Interviewer: What is the target, and where does the binder sit?

Designer: It is a DUF3846 domain-containing protein from Burkholderia pseudomallei. The site is mostly strands and loops, mixing aromatic and aliphatic side chains with polar groups. Every structure and binding outcome here is computed, and none is measured.

Interviewer: The target sequence is: MKVYLIDPYARTVSQGELAALNELDLLRSIYALLKCETIEAVRPLNSGVDIMYVDEDGLVGEQQAFFFCRLFPQVIAGRALWIGTTPDGGNCSPEMTLEYVRDHVVWNPSFDPLR

The starting design, a helical minibinder of 92 residues, is: SREKAYEILKKLASAPRKDQLKVFEENLEEIEEMREEGMAEEEFDFLVSFYLNQAVFSDDEEELERAREHAVRLYGSEEKADEIVEEYLELR

Backbone model:
């Protein structure tokens, strides 16, 4: 399935691919992409079936990069994964385009790898 | 300072959704002080843009107007605050 990785450390929204045989492998792949051990699902407005998985413990540890999505009313610490949902509670490719997601992400400038 | 901006972001990130406007508003004087002490314009813009995003997300017109007025105070410019609010309303 297609996914979008929102990386505030790199200031990028990039398309990736997940191919999981079962729910456990999918969850492990999400943890690996987000570089975290626990996730929380949040739902942006006007995004159809799409959600973001975020690091539930994003404030734990040293300095985190932040961003916000204009369609979601909370600042987010760390990486997020934009992904679609199915009616049975599973995951699928996003309904929205990569450009749609890029247009709504606002980066905190405090973590700029080029500075 | 950068450390002060980071601490405000941690407060916002950890606060319940319903308290986001309140948390920002309780720190207005500190945010003004940070700008006067030479806070990076981009960091200031991020904080105020997030605040206005929260206000646009509110269904309460009084909260949006109050947030707009605080942003005018913080920027010293009605034009900049209104531009951000109009952009974010259009995107929703």
């Amino acid at each position: 399935m297609k996914v979008y990785l929102i990386d505030p450390y790199a200031r990028t929204v990039s398309q990736g691919e997940l191919a999981a045989l079962n729910e456990l492998d999918l969850l492990r792949s999400i943890y690996a992409l987000l570089k975290c051990e626990t996730i929380e699902a949040v739902r942006p407005l006007n995004s159809g079936v799409d959600i973001m998985y975020v690091d539930e413990d994003g404030l734990v540890g040293e300095q985190q990069a932040f961003f916000f999505c204009r369609l979601f009313p909370q600042v987010i610490a760390g990486r997020a994964l934009w992904i679609g949902t199915t009616p049975d509670g599973g995951n699928c490719s996003p309904e929205m385009t990569l450009e749609y997601v890029r247009d709504h992400v606002v980066w905190n400038p405090s973590f700029d790898p080029l500075r | 300072s950068r450390e002060k901006a980071y601490e405000i972001l941690k407060k916002l990130a950890s606060a319940p959704r319903k308290d986001q406007l309140k948390v920002f508003e309780e720190n207005l004087e500190e945010i003004e002080e940070m700008r006067e002490e030479g806070m990076a314009e981009e960091e200031f813009d991020f904080l105020v843009s997030f605040y206005l995003n929260q206000a646009v997300f509110s269904d309460d017109e009084e909260e949006l107007e109050r947030a707009r007025e605080h942003a005018v105070r913080l920027y010293g410019s009605e034009e900049k605050a209104d531009e951000i609010v109009e952009e974010y309303l259009e995107l929703r």

Each mutant is compared with its parent, the best design so far. Take K to R at position 10, G to D at 76 and R to K at 92. Which binds more strongly, mutant or parent?

Designer: The mutant is predicted to, so it becomes the parent. In helix 1, K10 only grazes the target, whereas R10 hydrogen-bonds to target Q64 and the backbone of L59 and G61. Position 76 makes no steady contact, and 92 loses a backbone bond to target N46. Arginine's branched, donor-rich tip may explain the gain, but no swap is isolated.

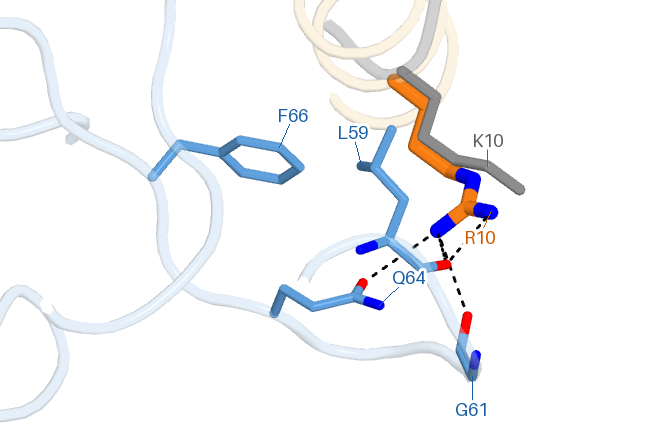
K to R at position 10, old side chain gray and new orange, with target L59, G61, Q64 and F66 in blue. Only one of the repeated predictions is pictured each time, with dashes for its possible hydrogen bonds; the description keeps to bonds found in a majority of the models.

Interviewer: Is F to W at position 57 a downgrade?

Designer: No, the prediction is a lateral move, and the parent stays. Both rings reach from helix 3 to target L45 and L71. Tryptophan trades packing against target F72 and P73 for a hydrogen bond to the R70 backbone, apparently an even exchange.

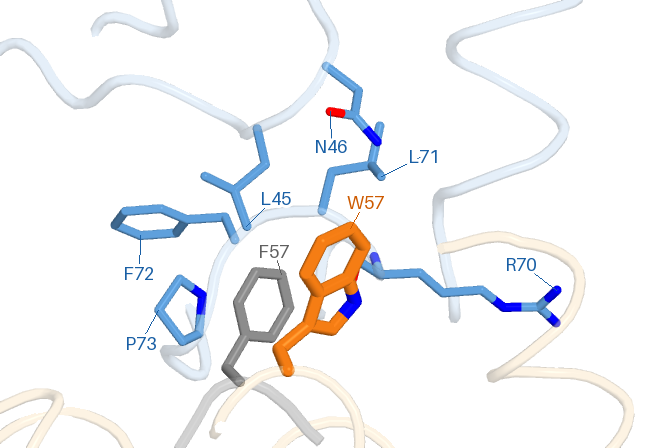
F to W at position 57, with target L45 and R70 to P73.

Interviewer: What does Q to A at position 54 do to the interaction?

Designer: It tightens the modelled interaction and is carried forward. Q54, in helix 3, touches target P73 and bonds to its backbone. Alanine gives that up, while binder Q20 gains contact with target Q74. Perhaps a smaller side chain lets its neighbours settle better.

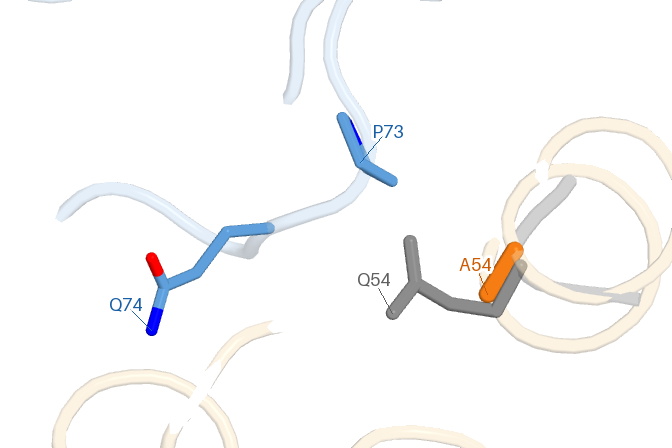
Q to A at position 54, with target P73 and Q74.

Interviewer: Does binding improve with A to L at position 5, L to P at 9, F to G at 57 and K to L at 92?

Designer: No, predicted binding is on a par, so the parent stays. Position 5 remains off the interface, and P9 keeps leucine's contact with target F66. G57 loses the ring's packing, but L92 picks up target L71 and R10 forms a salt bridge with target D112, which may compensate.

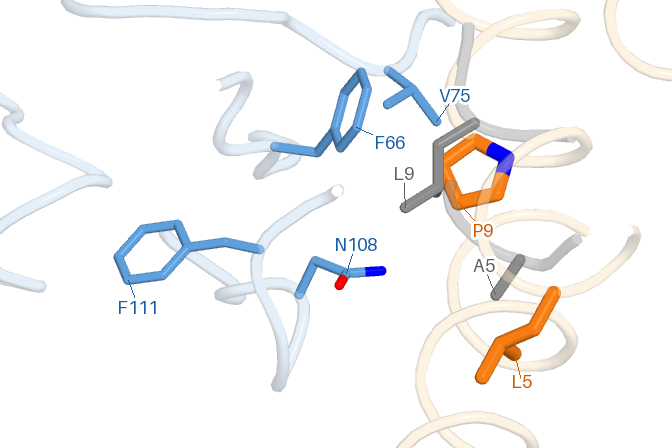
L to P at position 9 and A to L at 5, with target F66, V75, N108 and F111.

Interviewer: I need at least the parent's binding. Do Y to H at position 6, L to I at 28, F to W at 57 and Y to W at 75 clear that bar?

Designer: Yes, the mutant is predicted to surpass it, and all four swaps carry forward. H6 keeps tyrosine's links to target Q64 and F66, W57 covers target L45, L71 and P73 as phenylalanine does, and positions 28 and 75 lie off the interface. Binder N53 gains a hydrogen bond to the target's F72 backbone. That may help, though no single swap can take credit.

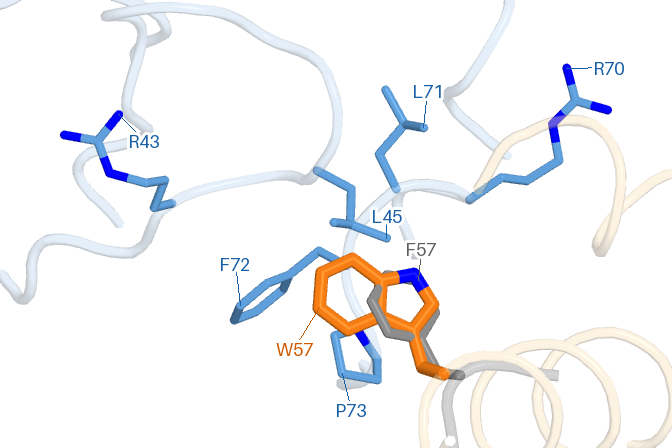
F to W at position 57, with target L45, L71 and P73.

Interviewer: What follows from R to E at position 2, A to D at 15, E to D at 43 and F to L at 46?

Designer: Decline, predicted to be steep. The mutant cannot be placed reliably on the target. In the parent, F46 nestles against target F67, F68 and V106 to P109, while R2 and E43 bond to target S110. Disturbing them together plausibly undoes that patch.

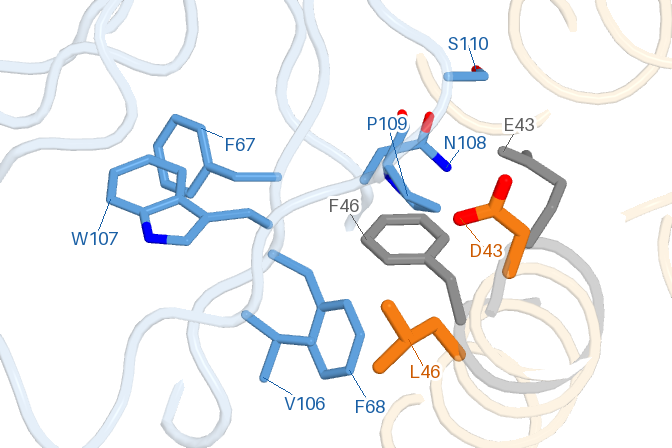
F to L at position 46 and E to D at 43, overlaid on the parent's pose, with target F67, F68 and V106 to S110.

Interviewer: Rank L to W at position 12, N to Q at 53 and W to Y at 57 against the parent.

Designer: The parent is predicted to bind far more strongly. W12 still meets target V75, but Y57 loses target L71, and Q53 loses the bond to the target's F72 backbone. Glutamine's extra carbon may misplace the amide.

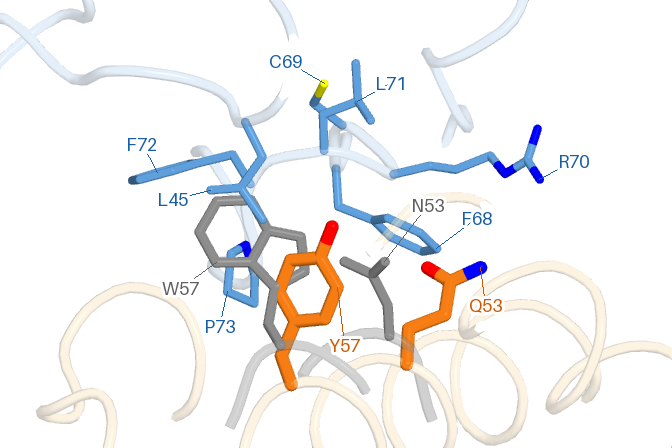
W to Y at position 57 and N to Q at 53, with target L45 and F68 to P73.

Interviewer: Is it a downgrade to swap L to V at position 9, A to V at 15, F to W at 46 and N to F at 53?

Designer: Yes, a large predicted downgrade. Both valines preserve the old contacts, and W46 adds bonds to the backbone of target V106 and W107. F53 packs more widely but cannot hydrogen-bond to target F72. That loss, or the added bulk, may be responsible.

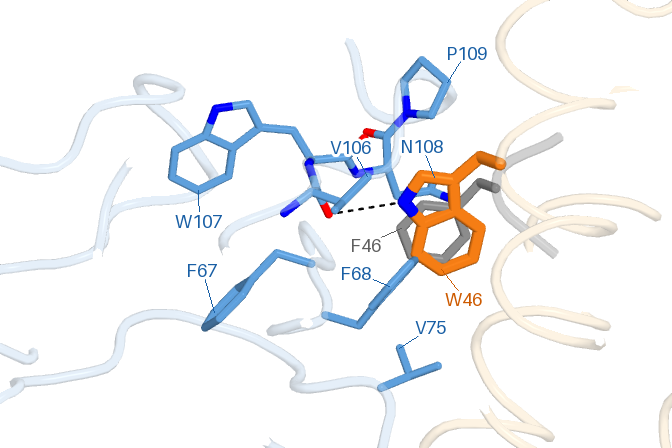
F to W at position 46, with target F67, F68, V75 and V106 to P109.

Interviewer: What do H to Y at position 6, R to K at 10, Q to Y at 20 and W to H at 57 do?

Designer: They greatly loosen the modelled interaction. Y6, Y20 and H57 all add hydrogen bonds, yet K10 only brushes target L59, and binder L12, A13 and A15 lose their hold on target Q74 and V75. The new bonds seem not to repay those losses.

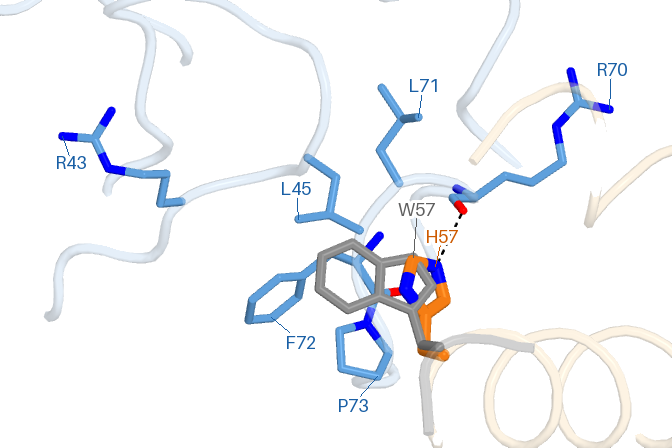
W to H at position 57, with target L45 and R70 to P73.

Interviewer: Does binding improve with R to W at position 17, A to F at 54 and K to Y at 92?

Designer: No, predicted binding falls sharply. Each ring finds a partner: W17 reaches target Q74, F54 target P73, and Y92 target L45. But binder N53 loses its bond to target F72, and binder A13 and Q20 lose packing. Bulk at 54 may displace them.

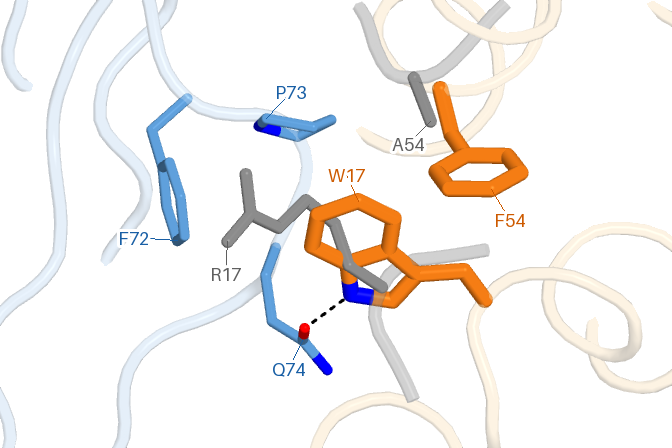
R to W at position 17 and A to F at 54, with target F72, P73 and Q74.

Interviewer: Do R to T at position 2, R to N at 10, L to N at 12 and S to A at 49 at least match the parent?

Designer: No, they fall far short in the prediction. T2 loses the bond to the target's S110 backbone, and polar N12 gives up hydrophobic contact with target V75. New bonds from N10 and N12 to target Q64 and Q74 apparently cannot compensate. Position 49 still just skims target F68.

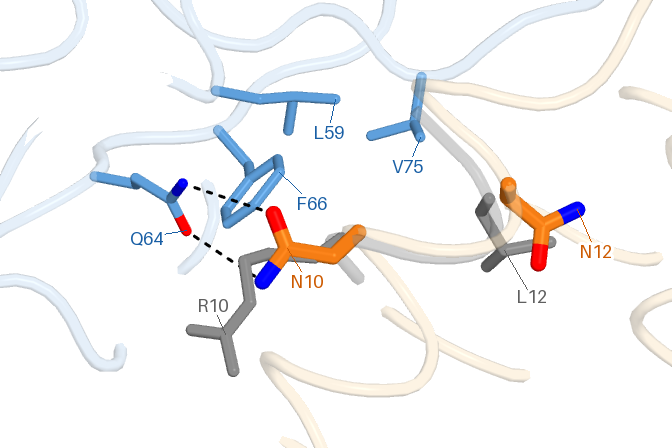
R to N at position 10 and L to N at 12, with target L59, Q64, F66 and V75.

Interviewer: A verdict on N to W at position 53?

Designer: Decline, and a large one as computed. Tryptophan still lies against target F68 and R70 but loses the F72 backbone bond. This lone swap suggests that the spot suits a compact polar side chain.

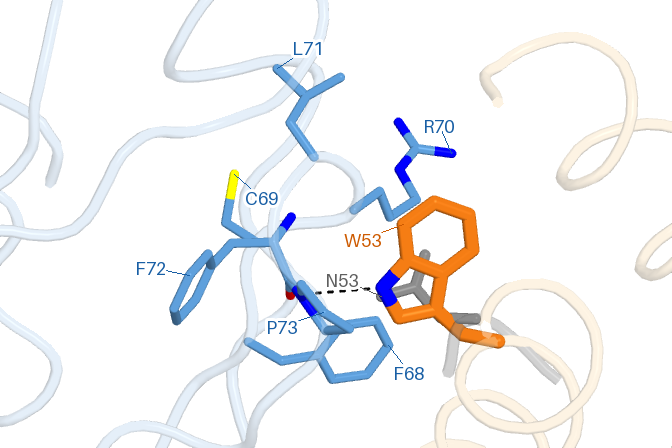
N to W at position 53, with target F68 to P73.

Interviewer: Which is stronger, the parent or a mutant with L to Y at position 12, E to L at 42, F to V at 46 and L to F at 91?

Designer: The parent, by a wide predicted margin. The mutant's placement is too uncertain to read contacts from. Valine probably cannot fill F46's space, but the other swaps also alter residues touching target V75, P109, R70 and H104.

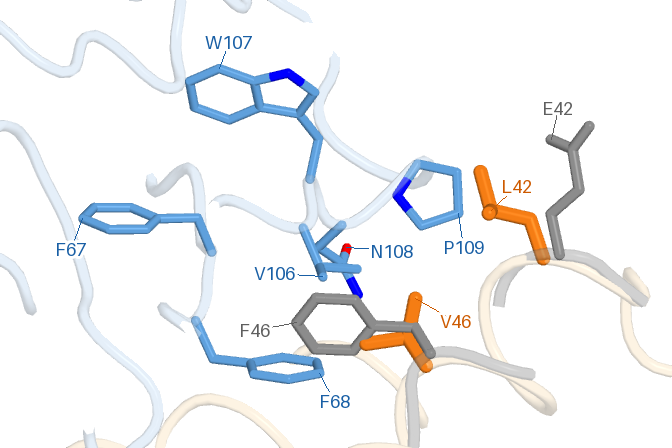
F to V at position 46 and E to L at 42, overlaid on the parent's pose, with target F67, F68 and V106 to P109.

Interviewer: Should A to G at position 54 count as a downgrade?

Designer: Yes, predicted binding is weaker. Either residue hardly meets target P73, but binder W57 now loses its packing there. Glycine's flexibility may unsettle helix 3.

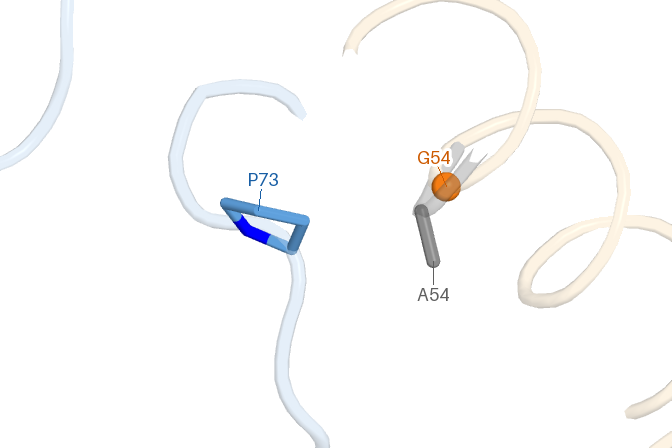
A to G at position 54, with target P73.

Interviewer: What happens with R to P at position 2, R to L at 10 and E to L at 87?

Designer: The modelled interaction loosens drastically, leaving no trustworthy arrangement. In the parent, R2 bonds to target S110, R10 rests on target L59, and E87 pairs its charge with target R70. Leucine cannot make that salt bridge, though any of the swaps could contribute.

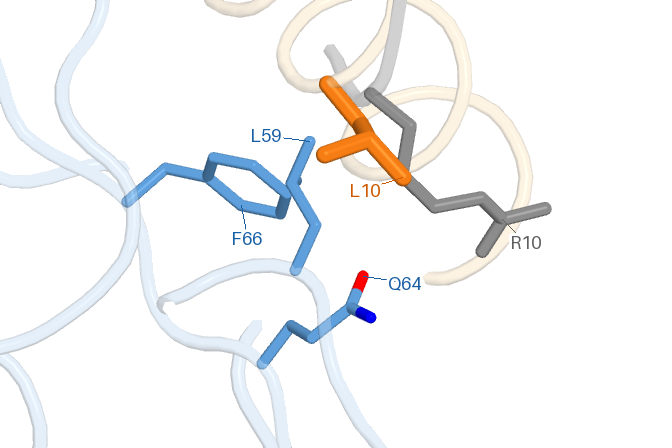
R to L at position 10, overlaid on the parent's pose, with target L59, Q64 and F66.

Interviewer: Is binding better with R to Y at position 17, F to Y at 50 and W to F at 57?

Designer: No, it is predicted to decline. Y17 shifts from target F72 to P73, Y50 bonds to the backbone of target P73 and V75, and F57 packs broadly. Meanwhile binder L12 and A13 leave target V75, which may outweigh the gains.

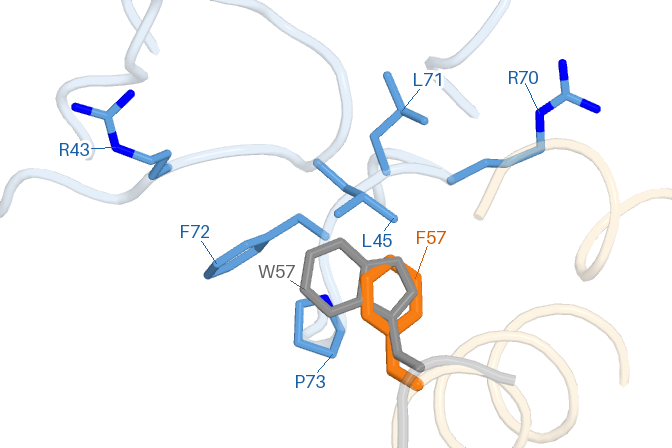
W to F at position 57, with target L45 and R70 to P73.

Interviewer: Is R to V at position 17 at least as good as the parent?

Designer: Yes, it is a predicted match, though the parent stays. This helix 2 residue moves from target F72 to P73 and Q74, so its charge seems dispensable.

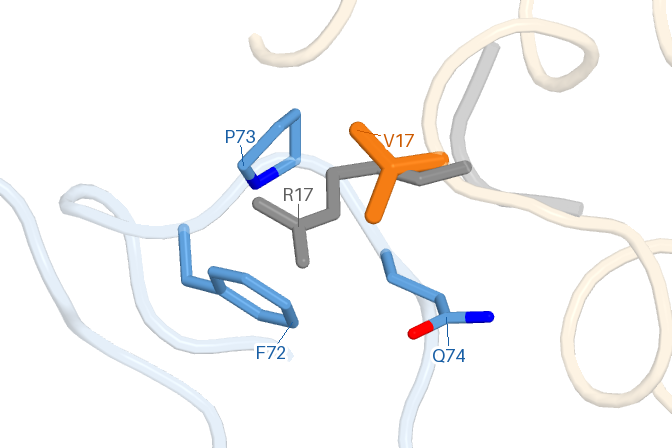
R to V at position 17, with target F72, P73 and Q74.

Interviewer: Give me a word for R to K at position 10, P to S at 16, F to Y at 50 and W to K at 57.

Designer: Decline, predicted to be severe. K10 keeps target L59, and S16 loses only a faint contact. Y50 again bonds to the target backbone as binder L12 and A13 leave target V75. K57 retains its packing but puts a charge beside hydrophobic target L45 and L71, possibly a further cost.

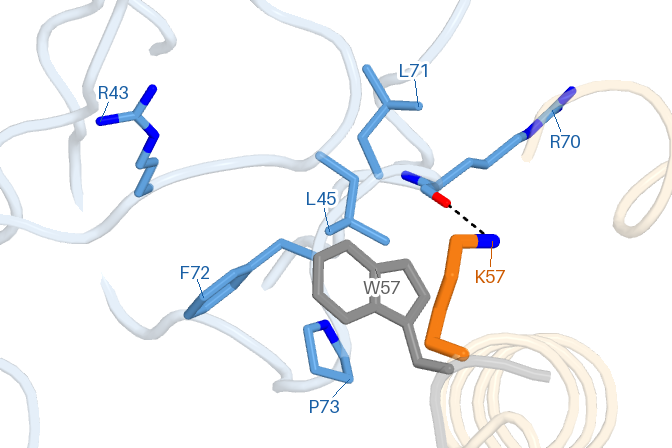
W to K at position 57, with target L45, R70, L71 and P73.

Interviewer: How does E to Y at position 43 rank against the parent?

Designer: The parent is expected to bind much more strongly. E43, in helix 3, hydrogen-bonds to target N108 and S110 and touches P109. Tyrosine merely leans on target N108, which suggests that the carboxylate's bonds matter.

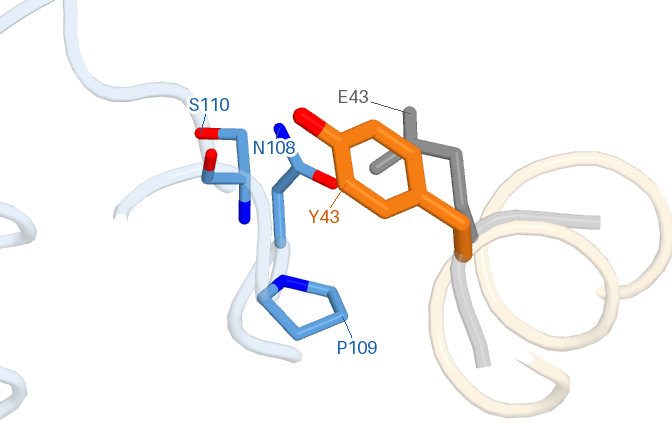
E to Y at position 43, with target N108, P109 and S110.

Interviewer: Which design is best overall?

Designer: The fifth mutant, predicted to bind far better than the start. It carries H6, R10, I28, A54, W57, W75, D76 and K92: SREKAHEILRKLASAPRKDQLKVFEENIEEIEEMREEGMAEEEFDFLVSFYLNAAVWSDDEEELERAREHAVRLWDSEEKADEIVEEYLELK

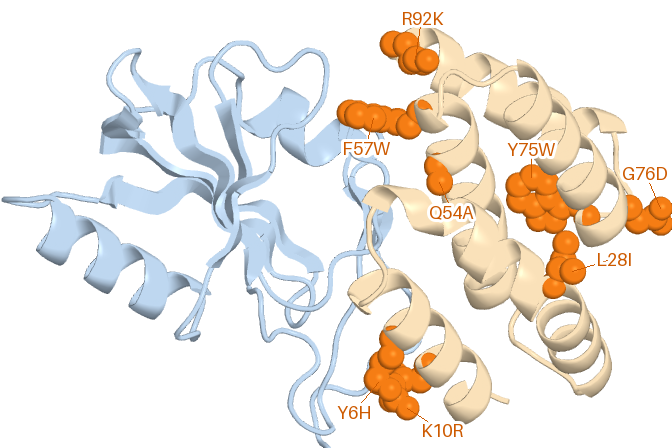
The final complex, target pale blue and binder pale orange, with side chains that differ from the start as orange spheres.

Interviewer: What does this target want from a binder?

Designer: The predictions favor an interface built around helix 3. Single swaps support glutamate at 43 for target N108 and S110, asparagine at 53 for the target's F72 backbone, and small, helix-friendly alanine at 54.

Combined swaps suggest, less firmly, phenylalanines at 46 and 50 against the hydrophobic surface around target F68, leucine at 12 on target V75, arginines at 2 and 10, and glutamate at 87 opposite target R70. Position 17 accepts valine, and 57 takes phenylalanine or tryptophan, even glycine in one combination.

They argue against bulk at 53, glycine or glutamine at 54, tyrosine at 43 and probably a smaller residue at 46. They also disfavor gaining hydrogen bonds at the expense of helix 1's packing against target V75.